Minibinder variants against a Desulfovibrionaceae response regulator receiver protein

Target, the response regulator receiver protein: MQNSILVLDDDIHVRESLVISLEDEEFDVFEAESSEEALNFLEKNHVDLIIVDLRLPGMNGTDFINAANVKWEKVKFIIYTGSPEFSIPFDLARIHNVSKSVFLKPLSSCDVMIDEIRSMLG

Starting minibinder: SLTRAERYSPAERLRRALLIDLNNYYYLLKQAGMPPGAHPTEAEVRAYFRDYPEEHRDIIIEAHREKLQ

Predicted complex (target, then binder):
């Protein structure tokens, strides 16, 4: 009944802020600090949408999205990153389930991201 | 099931919003080169939030102290 969201980011403060904002909007929110942890979580749990940081130690966010999309075809993705890229990498731009709206850290308000989440889950 | 909005008083929601502001400050410090494991001093936090109402700054300082425990 509540949509579930996984927050994938290695920064505990970034994750805490997203958890606060998303839980206030009535989502079930889960956390992972690495792509490997997130993949393991997905093996045992269903989530509707993942908020992904592109710069992660180990497997980066781009490689994570590509791997997860192959195995969990219905999962949606939003990119939330501190690295301003002037365009989404081609590998990600071709994936239907990846939002075309890239969000840049830090957000003073998550309202726009929450609107995008609701639009994607629709 | 209960949502977090249904569990939180207006005062609790304010504190949670101010915590986001504090976390954004920490992120900006990290981007500016603050080493892993380092943190701003209480004086630095107060200075950054100097334009906030006094009662909001007190809440932010309390939250900062709790994170250092």
């Amino acid at each position: 009944m509540q949509n579930s969201i996984l927050v994938l980011d290695d920064d505990i403060h970034v994750r805490e802020s997203l958890v606060i904002s998303l839980e206030d909007e009535e989502f079930d929110v889960f956390e992972a600090e690495s792509s490997e942890e997130a993949l393991n979580f997905l093996e045992k749990n269903h989530v509707d949408l993942i908020i992904v940081d592109l710069r992660l130690p180990g497997m980066n966010g781009t490689d994570f999205i590509n791997a997860a999309n192959v195995k969990w075809e219905k999962v949606k993705f939003i990119i939330y990153t501190g690295s301003p890229e002037f365009s989404i990498p081609f590998d990600l731009a071709r994936i239907h389930n990846v939002s075309k709206s890239v969000f840049l850290k830090p957000l003073s308000s998550c309202d726009v991201m929450i609107d995008e989440i609701r639009s994607m889950l629709g | 099931s209960l949502t977090r909005a249904e569990r939180y008083s207006p005062a609790e929601r304010l504190r949670r919003a101010l915590l986001i502001d504090l976390n954004n400050y920490y992120y900006l410090l990290k981007q500016a080169g603050m080493p892993p494991g380092a943190h701003p001093t209480e004086a630095e936090v107060r200075a950054y939030f100097r334009d906030y109402p006094e009662e909001h700054r007190d809440i932010i300082i309390e939250a900062h102290r709790e994170k250092l425990q």

All structures and effects on binding described here came from computation, and none was measured experimentally.

1. Mutating binder Ser1 to Leu, Asn23 to Thr and Lys67 to Tyr was computed to be highly unfavorable. Asn23 had hydrogen-bonded to target His13, Glu16 and Ser17, and Lys67 had also engaged the first two, while Ser1 had no stable contact. The variant could not be placed reliably, probably because that polar network was disrupted, although the individual effects could not be separated.

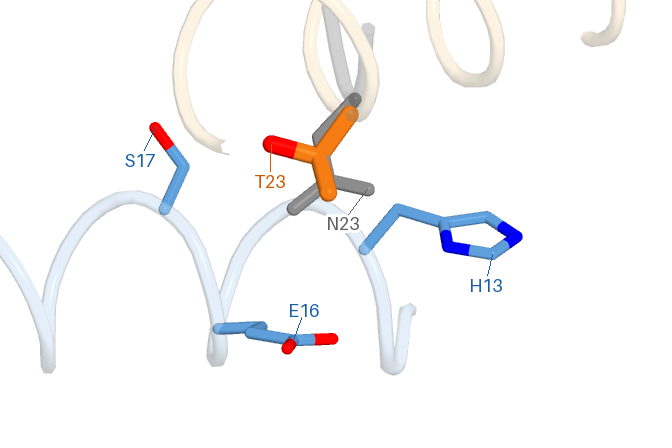
Asn23 to Thr, with the old side chain in gray, the new one in orange, and target His13, Glu16 and Ser17 in blue. Each close-up shows one of several predicted models, with close polar atoms joined by dashes; the description keeps to bonds found in a majority of the models.

2. Asn23 to Gln alone was far inferior by the score and left the binding mode uncertain. Gln keeps the amide but adds a methylene, so the hydrogen bonds from this helix 1 position seemed to depend on exact reach.

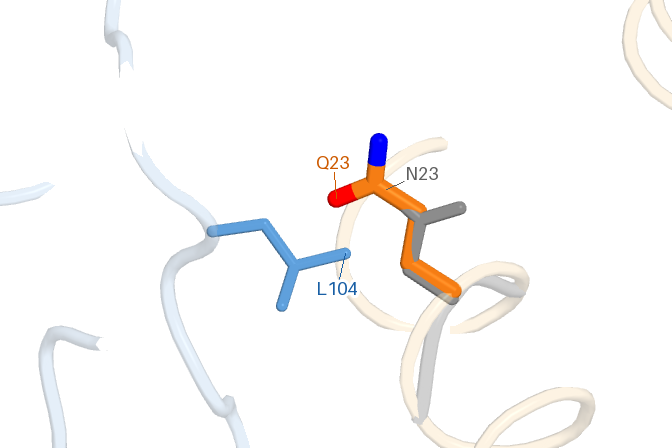
Asn23 to Gln near target Leu104, with the old binder overlaid on the new pose.

3. Leu19 to Arg, in helix 1, was computed to be neutral and was not kept. Arg preserved the packing against target Glu16 and Ile20 and added a salt bridge to Glu16. Its aliphatic stem plausibly stood in for Leu, but the charge brought no net benefit.

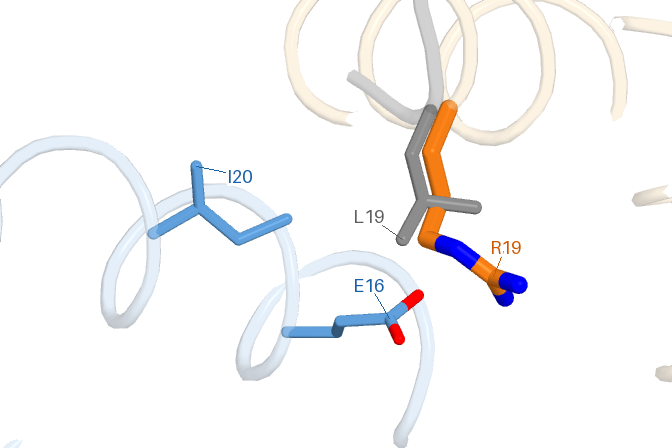
Leu19 to Arg beside target Glu16 and Ile20.

4. Arg7 to Leu, in the N-terminal loop, was computed to be favorable, and this variant became the parent sequence. Neither side chain held a lasting target contact, but binder Ala5 now rested against target Asp24. The effect may have been indirect, through the loop's conformation.

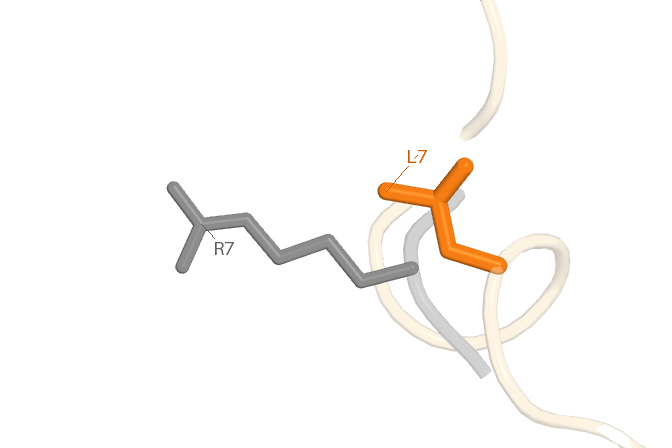
Arg7 to Leu, with no target residue close enough to show.

5. With Arg16 to Val, Tyr27 to Gln and Gln31 to Asn, all in helix 1, the variant was expected to be a much weaker binder. Arg16 had lain against target Ile20 and paired with Asp24, Tyr27 had covered target Val14, Lys105 and Pro106, and Gln31 had only grazed target Gly82. No dependable complex emerged, perhaps because a salt bridge and an aromatic surface were removed together.

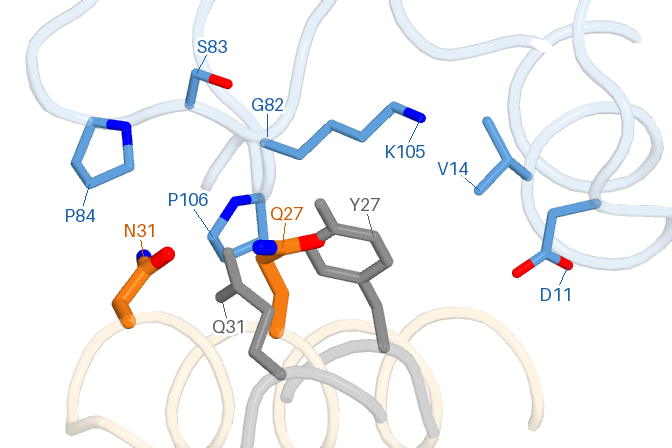
Tyr27 to Gln and Gln31 to Asn, with target residues including Val14, Gly82, Lys105 and Pro106.

6. Thr3 to Ser, Ala5 to Val and Arg16 to Lys together were far inferior by the score. The two loop positions lost their respective contacts with target Glu26 and Asp24, and Lys16 reached target Ile20 without bridging to Asp24. Binder Arg4 also released target Glu23, and binder Asn23 lost its bond to the target His13 backbone, so the damage spread beyond the mutated sites.

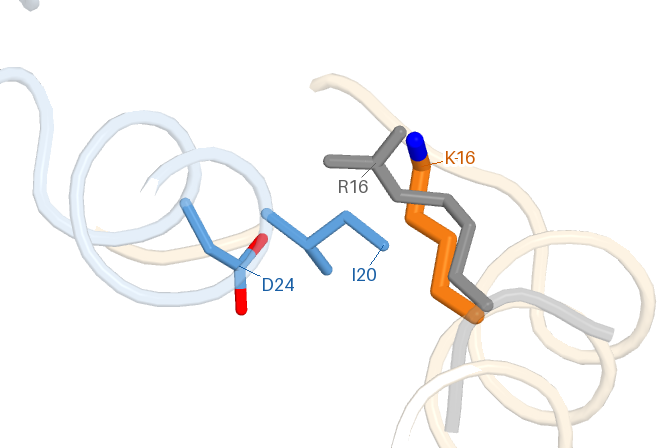
Arg16 to Lys beside target Ile20 and Asp24.

7. Combining Tyr8 to Arg, Arg16 to Lys and Leu19 to Ala was computed to be strongly unfavorable. Both Arg8, in the loop, and Lys16 formed salt bridges with target Asp24, but Ala19 scarcely reached target Ile20. The binder also lost Thr3's packing on target Glu26, Arg4's salt bridge to target Glu23 and Asn23's bond to the target His13 backbone. The extra charge pair apparently could not offset these losses.

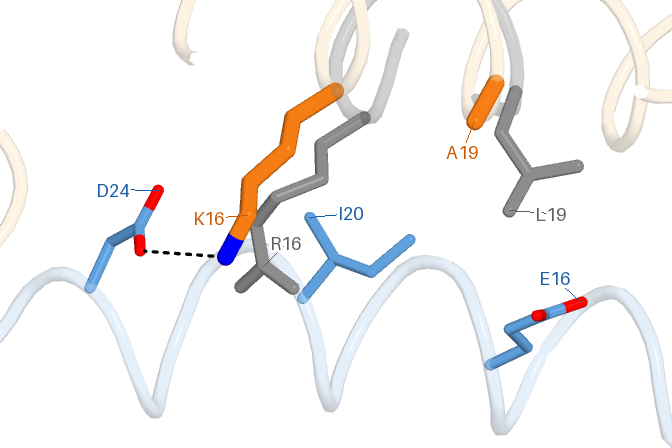
Arg16 to Lys and Leu19 to Ala, with target Glu16, Ile20 and Asp24.

8. Ala17 to Pro left the score essentially unchanged and was not carried forward. Neither residue at this helix 1 position engaged the target steadily. Binder Arg4 gained a salt bridge to target Asp28, and binder Arg16 a hydrogen bond to the target Ile20 backbone, possibly balanced by proline's usual cost in a helix.

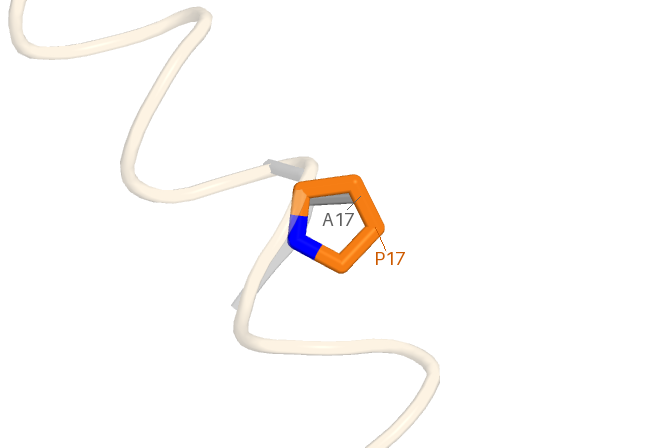
Ala17 to Pro, with no target residue within drawing range.

9. Gln31 to Glu, Glu42 to Asp and Asp51 to Gly gave a variant expected to be a stronger binder, and all three entered the parent sequence. Glu31 replaced a marginal contact with target Gly82 by a salt bridge to target Arg55. Binder positions 42 (helix 2) and 51 (a loop) had no stable target contacts before or after, making Glu31 the likeliest contributor, though it was not tested alone.

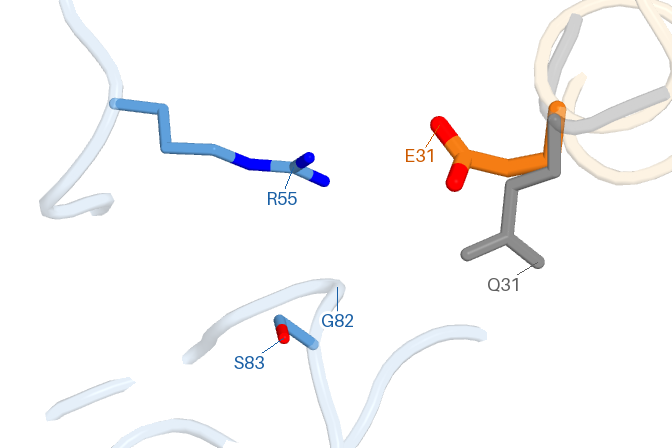
Gln31 to Glu, with target Arg55, Gly82 and Ser83.

10. Thr3 to Trp was about equal to the parent sequence by the score and was not adopted. Thr3 had touched target Glu26, whereas Trp found no steady partner, suggesting that this loop contact mattered little.

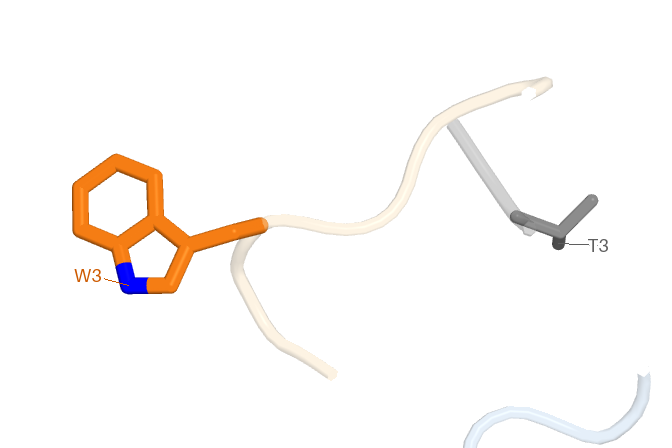
Thr3 to Trp, with the old binder overlaid on the new pose and no target residue near enough to draw.

11. Leu19 to Glu was computed to be very unfavorable, with no trustworthy placement on the target. The mutation replaced a hydrophobic contact on target Ile20 with a carboxylate near target Glu16, so poorer packing and charge repulsion were both plausible causes.

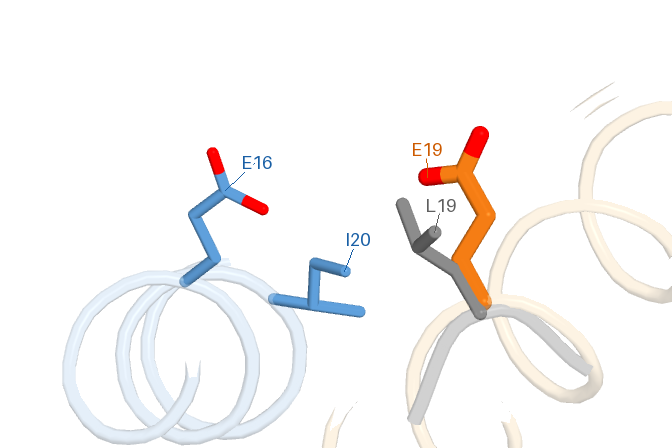
Leu19 to Glu beside target Glu16 and Ile20.

12. The variant with Arg16 to Ile, Leu28 to Phe and Glu31 to Arg was expected to be a far weaker binder. It removed the charges that had paired with target Asp24 and Arg55 and enlarged the helix 1 side chain resting on target Pro106. Any of these could have contributed, and the modelled complex was too uncertain to say more.

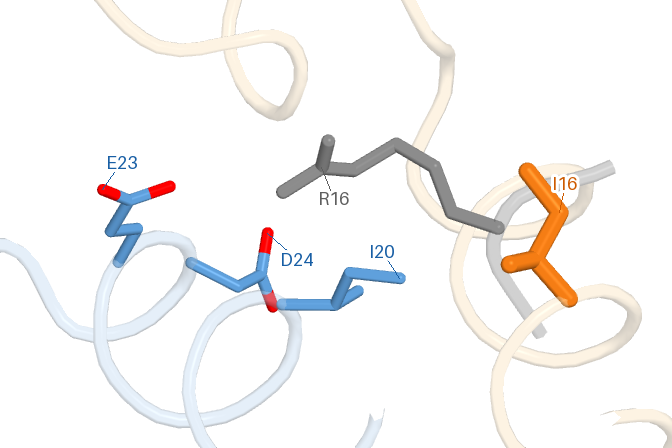
Arg16 to Ile, with target Ile20, Glu23 and Asp24.

13. Tyr8 to Arg on its own was superior by the score and joined the parent sequence. Tyr had only brushed target Glu23 and Asp24, whereas Arg formed a salt bridge with Asp24, and binder Arg4 gained hydrogen bonds to the backbone of target Glu23 and Phe27. A cation appeared to suit this acidic patch, which suggested that variant 7 had suffered from its other mutations.

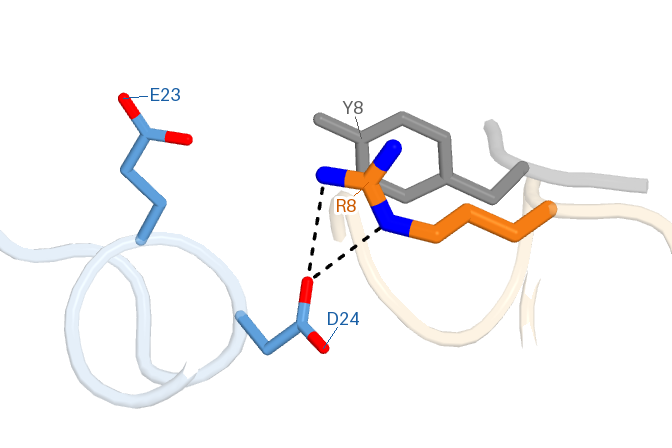
Tyr8 to Arg beside target Glu23 and Asp24.

14. Leu19 to Phe, Glu31 to Arg and Lys67 to Asn were jointly far inferior by the score. Phe19 still packed against target Glu16 and Ile20, but Arg31 contacted target Gly82 instead of Arg55, and Asn67, in helix 3, no longer held target His13 or Glu16. Binder Asn23 also lost its bond to target Ser17. The missing polar contacts probably outweighed binder Tyr27's added packing against target Val14.

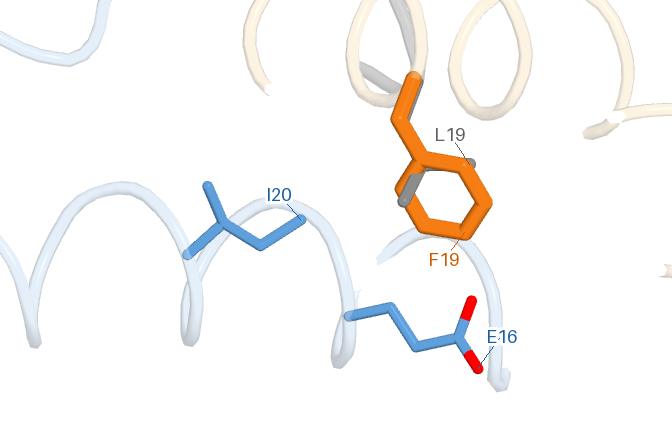
Leu19 to Phe beside target Glu16 and Ile20.

15. Ala38 to Glu made no appreciable computed difference, and the parent sequence stayed as it was. This loop position had no persistent target contact with either side chain.

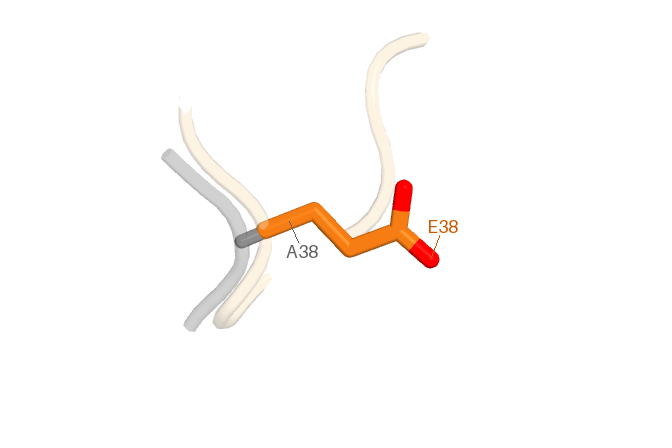
Ala38 to Glu, with no target residue close enough to appear.

16. Introducing Arg16 to Tyr, Ile20 to Leu and Lys67 to Trp was computed to be highly unfavorable, and no binding mode was well supported. Aromatics replaced the cations that had paired with target Asp24 and Glu16, a likely cost. Binder Ile20, in helix 1, had packed against target Ser17 and Ile20, but the effect of changing its branching was not isolated.

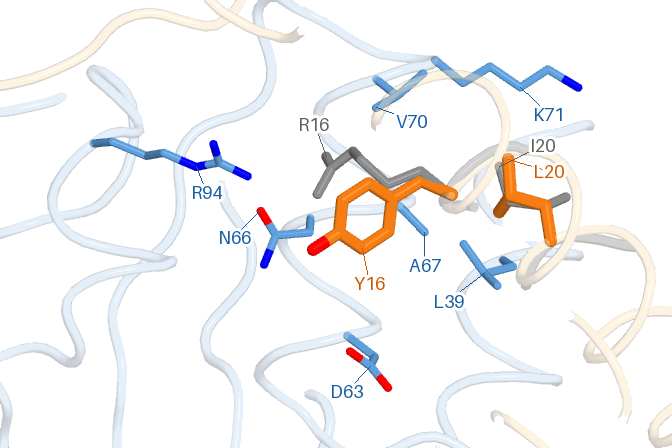
Ile20 to Leu and Arg16 to Tyr, with the old binder overlaid on the new pose and target residues including Asp63, Asn66, Val70 and Lys71.

17. Arg4 to Lys, Arg16 to Trp and Asn23 to Asp produced what was expected to be a much weaker binder, with an unresolved position on the target. Arg4 had bonded to target Glu23, Glu26, Phe27 and Asp28. Lys offers fewer hydrogen-bond donors, Trp cannot form Arg16's salt bridge, and Asp would face target Glu16 with a like charge, so each may have hurt.

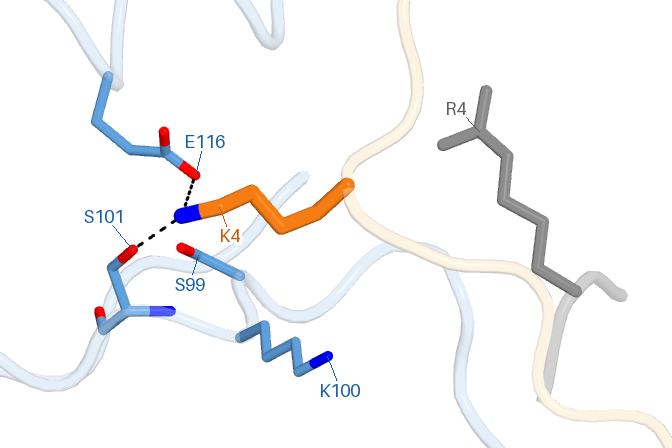
Arg4 to Lys, with the old binder overlaid on the new pose and target Ser99, Lys100, Ser101 and Glu116.

Variant 13 was the best overall and far superior to the start by the score, with a confidently predicted interface. It carried Arg7 to Leu, Tyr8 to Arg, Gln31 to Glu, Glu42 to Asp and Asp51 to Gly.

Final sequence: SLTRAELRSPAERLRRALLIDLNNYYYLLKEAGMPPGAHPTDAEVRAYFRGYPEEHRDIIIEAHREKLQ

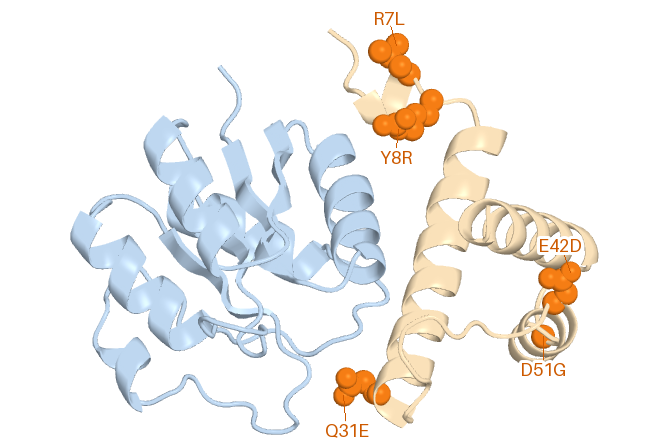
The final complex, with the target in pale blue, the binder in pale orange and side chains that differ from the start as orange spheres.

The predictions favored an interface carried by binder helix 1, with Asn23 bonding to target His13, Glu16 and Ser17 and support from Lys67 in helix 3. Around this polar center they favored hydrophobic packing: binder Leu19 and Ile20 against target Ile20, and binder Tyr27 and Leu28 against target Pro106. Binder Asn24, Tyr26 and Lys30 also made contacts but were never varied. Complementary charges were preferred at both ends, with binder Arg4, Arg8 and Arg16 facing the target's acidic stretch from Glu23 to Asp28, and binder Glu31 facing target Arg55. Leu was preferred over Arg at binder position 7 despite having no steady contact.

The clearest things to avoid in the binder were lengthening Asn23 to Gln and placing Glu at position 19, where Arg was tolerated. Every variant that replaced Arg16 or Lys67, or reversed the charge of Glu31, was also predicted to bind much more weakly, although those mutations always came with others.